Biochemist: The target is an HTH asnC-type domain-containing protein from Candidatus Thermoplasmatota.

Target sequence: MKIDNINKQILFLLQKDARVTYKEIASELKRSETTIRDRIKAMERVGIIQGYTALIDKTALGLNFFAMIFANPISSLDLDSITEKLKKVKNVLRVYQISGNKRLAIFMVAQSYKELKEIIRLQLLPLGLKDEEIVSVLEADREFISPLEIP

Starting binder: GRKIDPEVEELLMRYLEASEEAYEILFQSERDIRTFKDLLERALATDDEEEKNALLLRAFEIYIAVVNAPDQ

Structural biologist: All structures and binding outcomes here are computed predictions, not laboratory measurements.

Biochemist: Binder Leu11 rests against target Ile74, Pro126 and Gly128, and binder Asn68 hydrogen-bonds to target Ser81. What does Leu11His/Asn68Tyr do?

Structural biologist: It is predicted to be damaging. No reliable binding geometry emerges. Histidine may be too polar, or tyrosine too bulky.

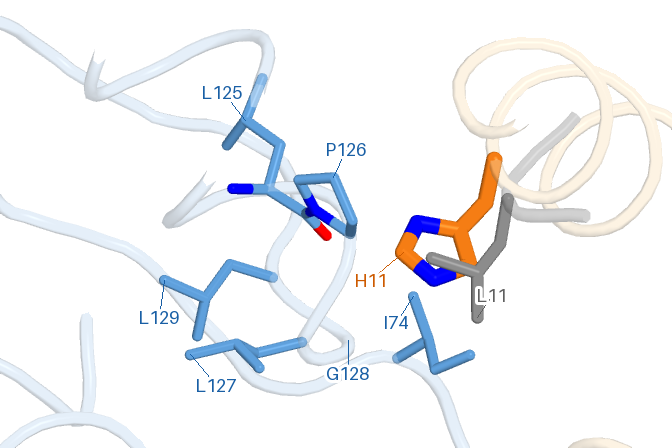
Leu11His near target Ile74 and Pro126, with the old side chain gray, the new orange and target residues blue. These views use one predicted model apiece and draw its polar contacts as dashes; some don't hold up in repeat predictions, and the text doesn't count them.

Biochemist: And Glu17Ile, replacing a salt bridge to target Arg121?

Structural biologist: The edit is predicted to be tolerated, leaving the incumbent, our best design so far, unchanged. Packing against target Arg121 and Leu122 probably offsets the lost bridge.

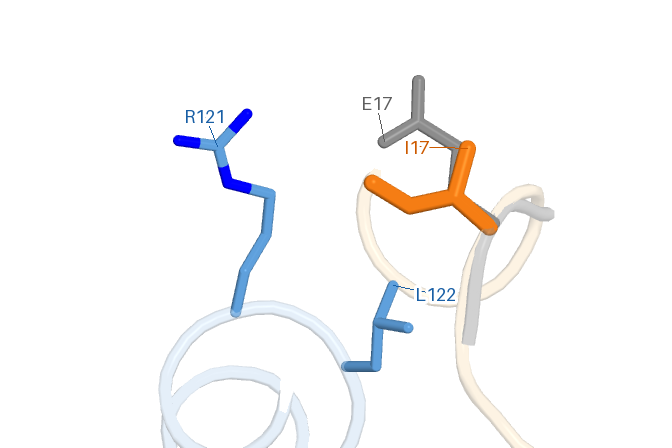
Glu17Ile beside target Arg121 and Leu122.

Biochemist: What about Ala18Glu/Ile25Glu/Asn68Asp? On the target, alanine touches Pro126, isoleucine touches Lys85, Lys88, Val89 and Leu127, and asparagine bonds to Ser81.

Structural biologist: This mutant is predicted to be severely damaging. Its placement is uncertain, perhaps because carboxylates are costly to bury against nonpolar surfaces.

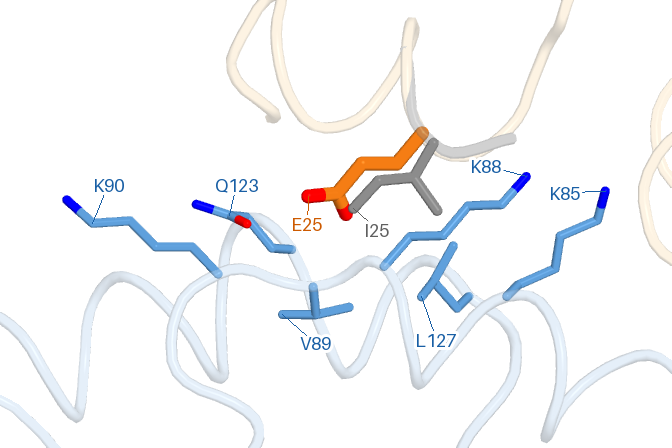
Ile25Glu overlaid on the incumbent's pose, near target Val89 and Leu127.

Biochemist: And Tyr15Trp/Asp71Asn? Tyrosine packs against and hydrogen-bonds to target Pro126; aspartate pairs with target Lys85 and Lys88, near Glu84.

Structural biologist: Predicted to be advantageous, this becomes the incumbent. Tryptophan keeps tyrosine's contacts and adds target Leu127, while asparagine has no stable partner. Broader packing or less repulsion from target Glu84 could explain it.

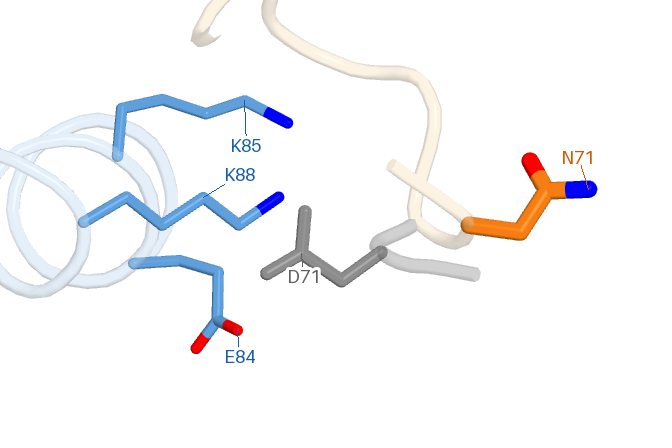
Asp71Asn near target Glu84, Lys85 and Lys88.

Biochemist: How does Ile25Leu/Tyr63Met fare? Isoleucine occupies the target's Val89 patch; tyrosine touches target Leu77 and bonds to the backbone of Pro126, Leu127 and Gly128.

Structural biologist: The pair is predicted to be very damaging. No dependable complex results, plausibly because methionine lacks tyrosine's hydroxyl, though leucine's shape may contribute.

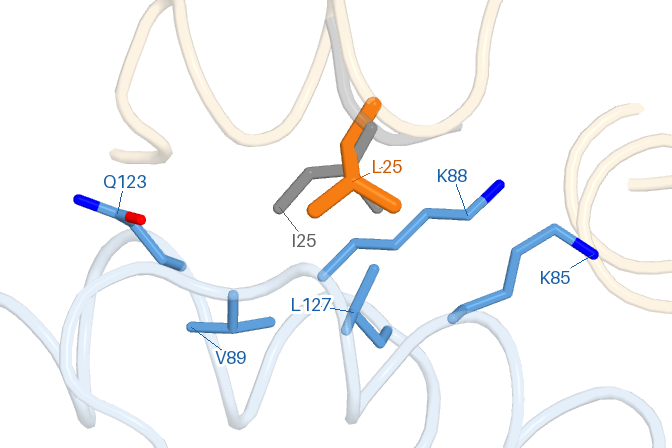
Ile25Leu near target Lys88, Val89 and Leu127.

Biochemist: Binder Ile64 only grazes target Ser76 and Leu77. What about Ile64Gln?

Structural biologist: That is predicted to be damaging. Glutamine bonds to target Ser76's backbone, but binder Trp15 and Val67 lose target Leu127 and Leu77 respectively, which may outweigh the new bond.

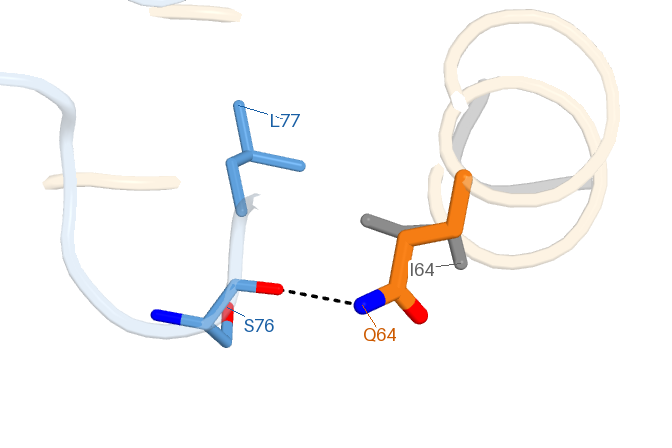
Ile64Gln beside target Ser76 and Leu77.

Biochemist: And Ile25Val, in the target's Val89 patch?

Structural biologist: Valine is predicted to be tolerated; the incumbent keeps isoleucine. The packing partners remain, and a backbone bond to target Lys88 appears. A similarly branched hydrophobic residue apparently suffices.

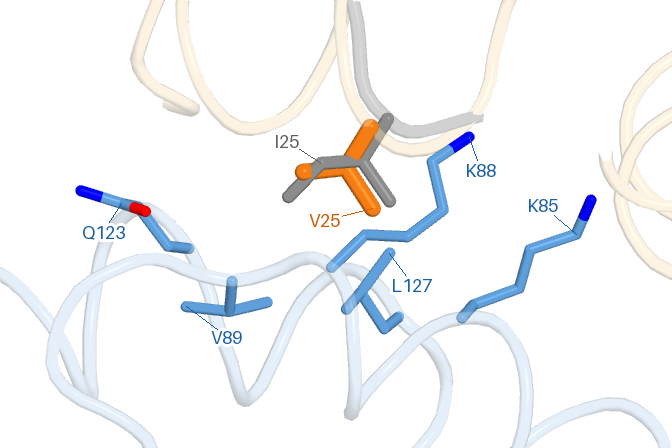
Ile25Val near target Lys88, Val89 and Leu127.

Biochemist: What about Ile25Arg, at the same patch?

Structural biologist: Arginine is predicted to be severely damaging. The binder cannot be placed reliably. A long, positive side chain probably suits neither the nonpolar patch nor target Lys85 and Lys88.

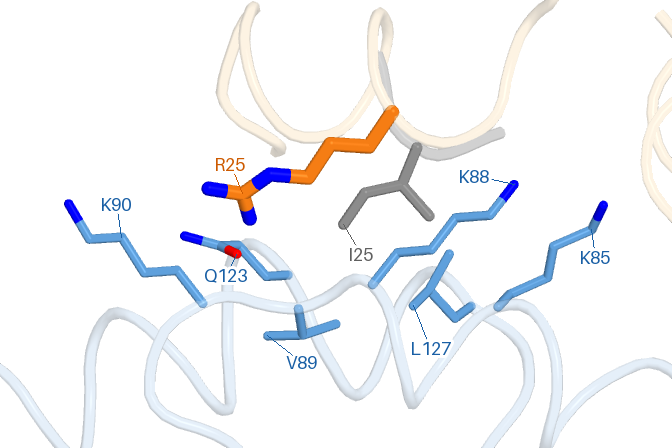
Ile25Arg overlaid on the incumbent's pose, near target Lys85 and Lys88.

Biochemist: And Trp15Tyr/Ser19Asn? Tryptophan contacts target Pro126 and Leu127; serine touches and hydrogen-bonds to target Leu122.

Structural biologist: Together they are predicted to be highly damaging. The geometry is unresolved. The smaller ring may lose packing, or asparagine may disturb the binder's loop.

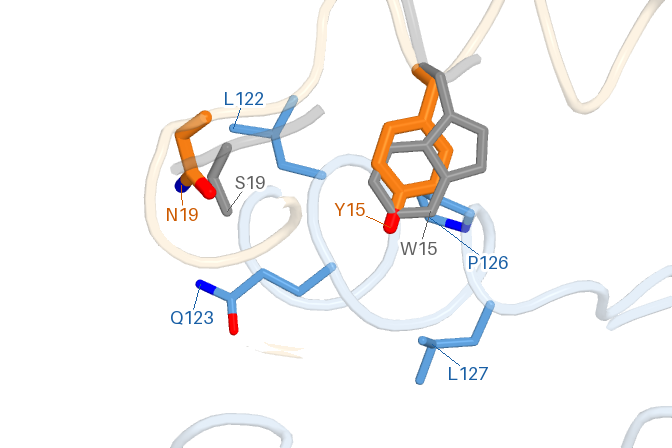
Trp15Tyr/Ser19Asn near target Leu122, Pro126 and Leu127.

Biochemist: Binder Val66 just brushes target Lys85. What does Val66Ala do?

Structural biologist: It is predicted to be advantageous and is carried forward. Alanine remains peripheral, but binder Arg14 gains a bond to target Leu125's backbone and binder Val67 reaches target Ser81, while binder Trp15 loses target Leu127. The helix may settle differently.

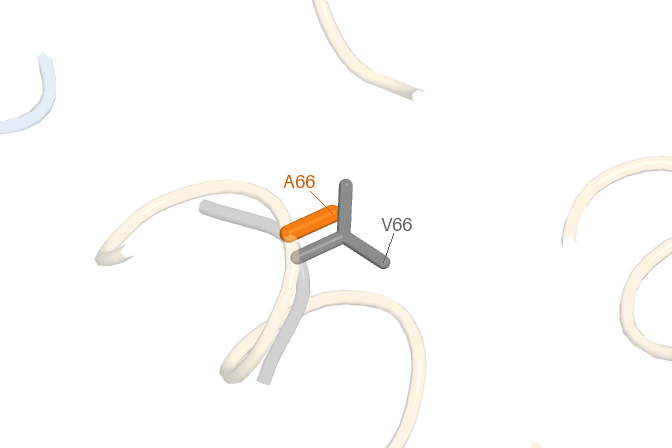
Val66Ala, with no target residue near enough to draw.

Biochemist: And Asp5Tyr/Trp15Tyr? Aspartate has no lasting target contact; tryptophan holds target Pro126.

Structural biologist: This mutant is predicted to be very damaging, with no trustworthy placement. Both mutants restoring Tyr15 fare badly, suggesting tryptophan matters, though neither isolates it.

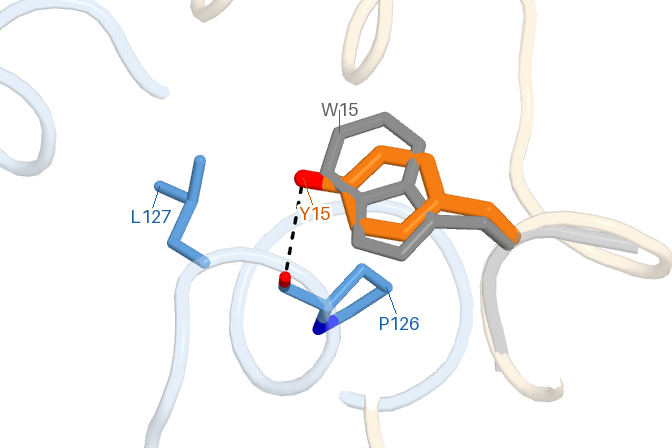
Trp15Tyr beside target Pro126 and Leu127.

Biochemist: Binder Ala22 lies against target Gln123. What about Ala22Gln?

Structural biologist: That edit alone is predicted to be severely damaging. No clear binding mode remains, probably because glutamine needs more room.

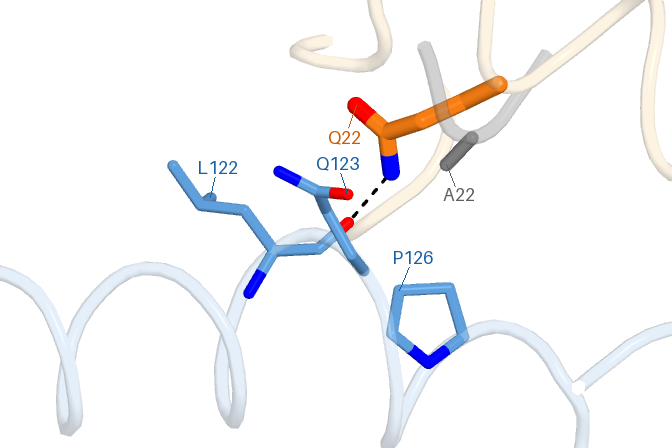
Ala22Gln near target Leu122, Gln123 and Pro126.

Biochemist: And Ser19Ile/Leu26Asp/Val67Ala? On the target, serine bonds to Leu122, leucine touches Lys85 and Leu127, and valine touches Leu77 and Ser81.

Structural biologist: The combination is predicted to be highly damaging. Its contacts cannot be assigned; buried charge, lost packing or loop strain could each contribute.

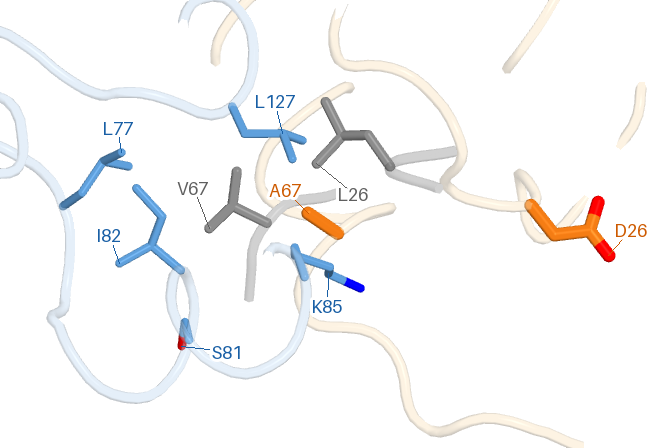
Leu26Asp/Val67Ala overlaid on the incumbent's pose, near target Leu77, Lys85 and Leu127.

Biochemist: What of Glu17Asp/Phe60Asn? Glutamate pairs with target Arg121, and phenylalanine leans on target Ser76.

Structural biologist: It is predicted to be damaging. Aspartate keeps the salt bridge while asparagine loses steady contact, making the missing ring the likelier cause.

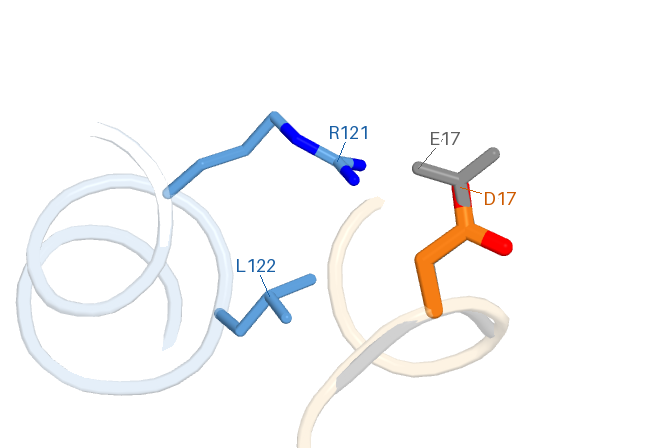
Glu17Asp beside target Arg121 and Leu122.

Biochemist: And Ser19Gly/Phe60Tyr/Val67Leu? On the target, serine's backbone bonds to Leu122, phenylalanine meets Ser76, and valine meets Leu77 and Ser81.

Structural biologist: The trio is predicted to be advantageous and becomes the incumbent. Tyrosine hydrogen-bonds to target Ser76 and touches Leu77; leucine adds target Ile82. These gains may outweigh the backbone bond lost with glycine, but the edits' contributions cannot be separated.

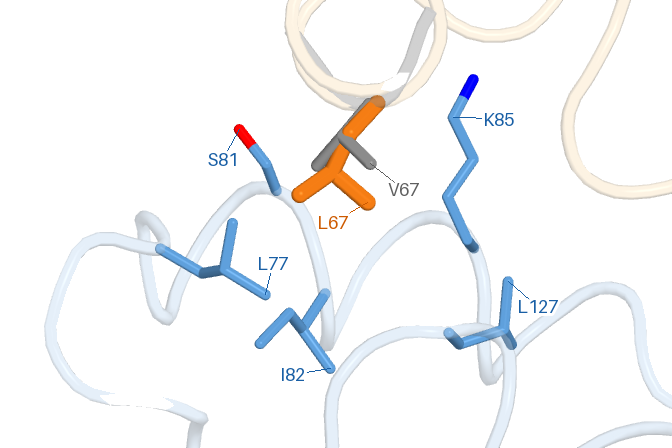
Val67Leu near target Leu77, Ser81 and Ile82.

Biochemist: How about Val8Ala/Tyr60Phe/Asn71Gln? On the target, valine skims Ile74 and Ser76, tyrosine bonds to Ser76, and asparagine now bonds to Glu84 and Lys85.

Structural biologist: That is predicted to be damaging. Alanine makes no steady contact, phenylalanine keeps only target Leu77, and glutamine bonds to target Lys88 instead. Losing the earlier hydrogen bonds may be responsible.

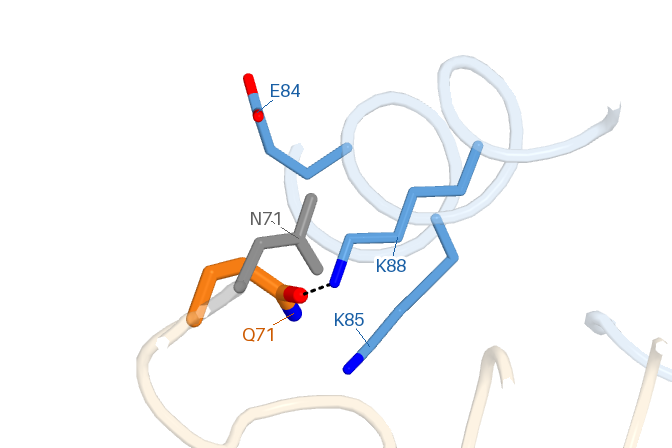
Asn71Gln near target Glu84, Lys85 and Lys88.

Biochemist: And Glu7Asn/Val8Ile/Arg14His? On the target, glutamate pairs with Lys130, valine skims Ile74 and Ser76, and arginine bonds to the backbone of Leu125 and Leu129.

Structural biologist: These edits are predicted to be damaging. Isoleucine stays marginal, and histidine rests against target Leu125 and Pro126. The salt bridge and arginine's bonds disappear, which probably explains the decline.

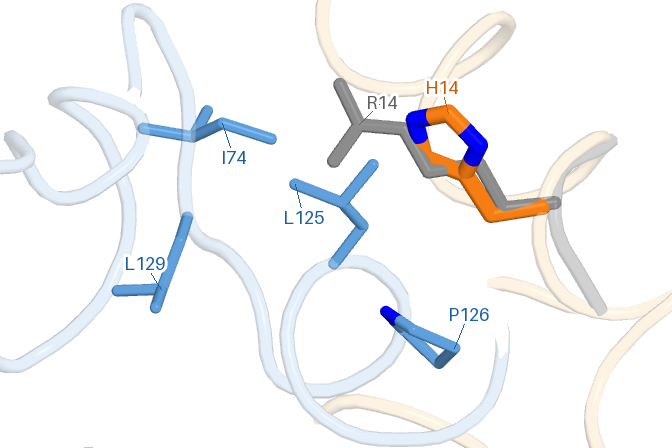
Arg14His near target Leu125, Pro126 and Leu129.

Biochemist: What about Ala22Trp/Leu67Met? Alanine now grazes target Leu122 and Gln123; leucine covers target Leu77, Ser81 and Ile82.

Structural biologist: The pair is predicted to be severely damaging. Both new residues touch more of the target, yet binder Arg14 loses its bonds to the target backbone and binder Glu21 leaves target Gln123. Tryptophan may wedge the surfaces apart.

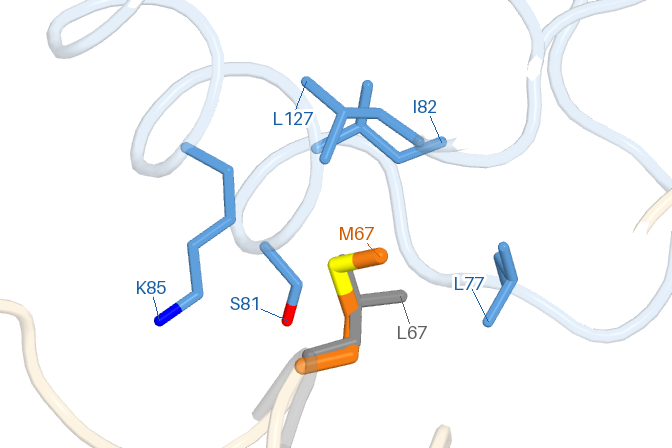
Leu67Met near target Leu77, Ile82 and Leu127.

Biochemist: And Gly19Ser/Ile25Ala/Tyr63His? On the target, glycine brushes Leu122, isoleucine fills the Val89 patch, and tyrosine bonds to the backbone from Pro126 to Gly128.

Structural biologist: This mutant is predicted to be very damaging. Serine regains its backbone bond, but alanine scarcely reaches the patch and histidine bonds only to target Pro126. Both seem too short.

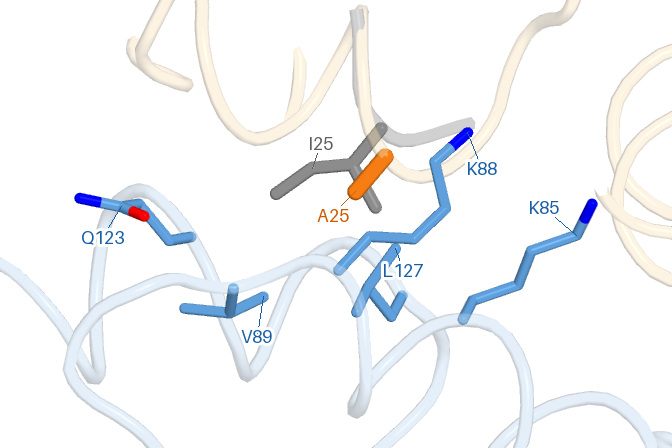
Ile25Ala near target Lys88, Val89 and Leu127.

Biochemist: Which design is best overall?

Structural biologist: The incumbent carrying Tyr15Trp/Ser19Gly/Phe60Tyr/Val66Ala/Val67Leu/Asp71Asn, predicted to be far better than the start, with a confidently modelled interface.

Its sequence: GRKIDPEVEELLMRWLEAGEEAYEILFQSERDIRTFKDLLERALATDDEEEKNALLLRAYEIYIAALNAPNQ

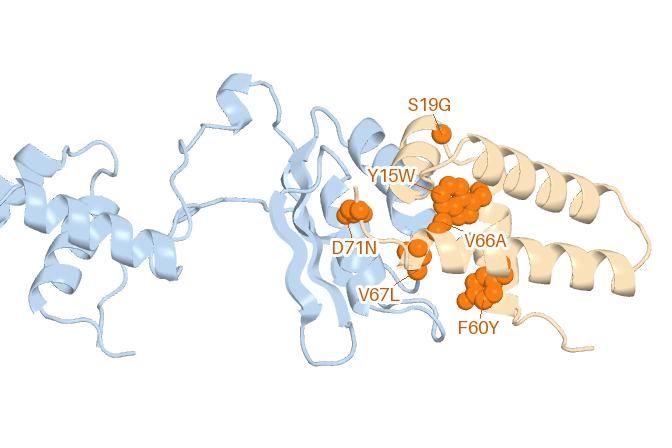
The whole complex, with the target pale blue, the binder pale orange and side chains differing from the start as orange spheres.

Biochemist: What does this target want from a binder?

Structural biologist: The predictions favor hydrophobic packing edged with hydrogen bonds. Binder position 25 suits isoleucine or valine against target Val89 and Leu127, with leucines at 11, 26 and 67 extending the packing. Binder Arg14, Trp15 and Tyr63 bond to the target backbone from Leu125 to Leu129, and binder Tyr60 to target Ser76. At the rim, binder Glu7 and Asn71 meet target lysines, while position 17 accepts glutamate or isoleucine. Many of these preferences rest on combined edits.

The predictions also favor keeping binder positions 22 and 66 small, and avoiding charge at 25, glutamine at 64, and the loss of the large rings at 15, 60 and 63.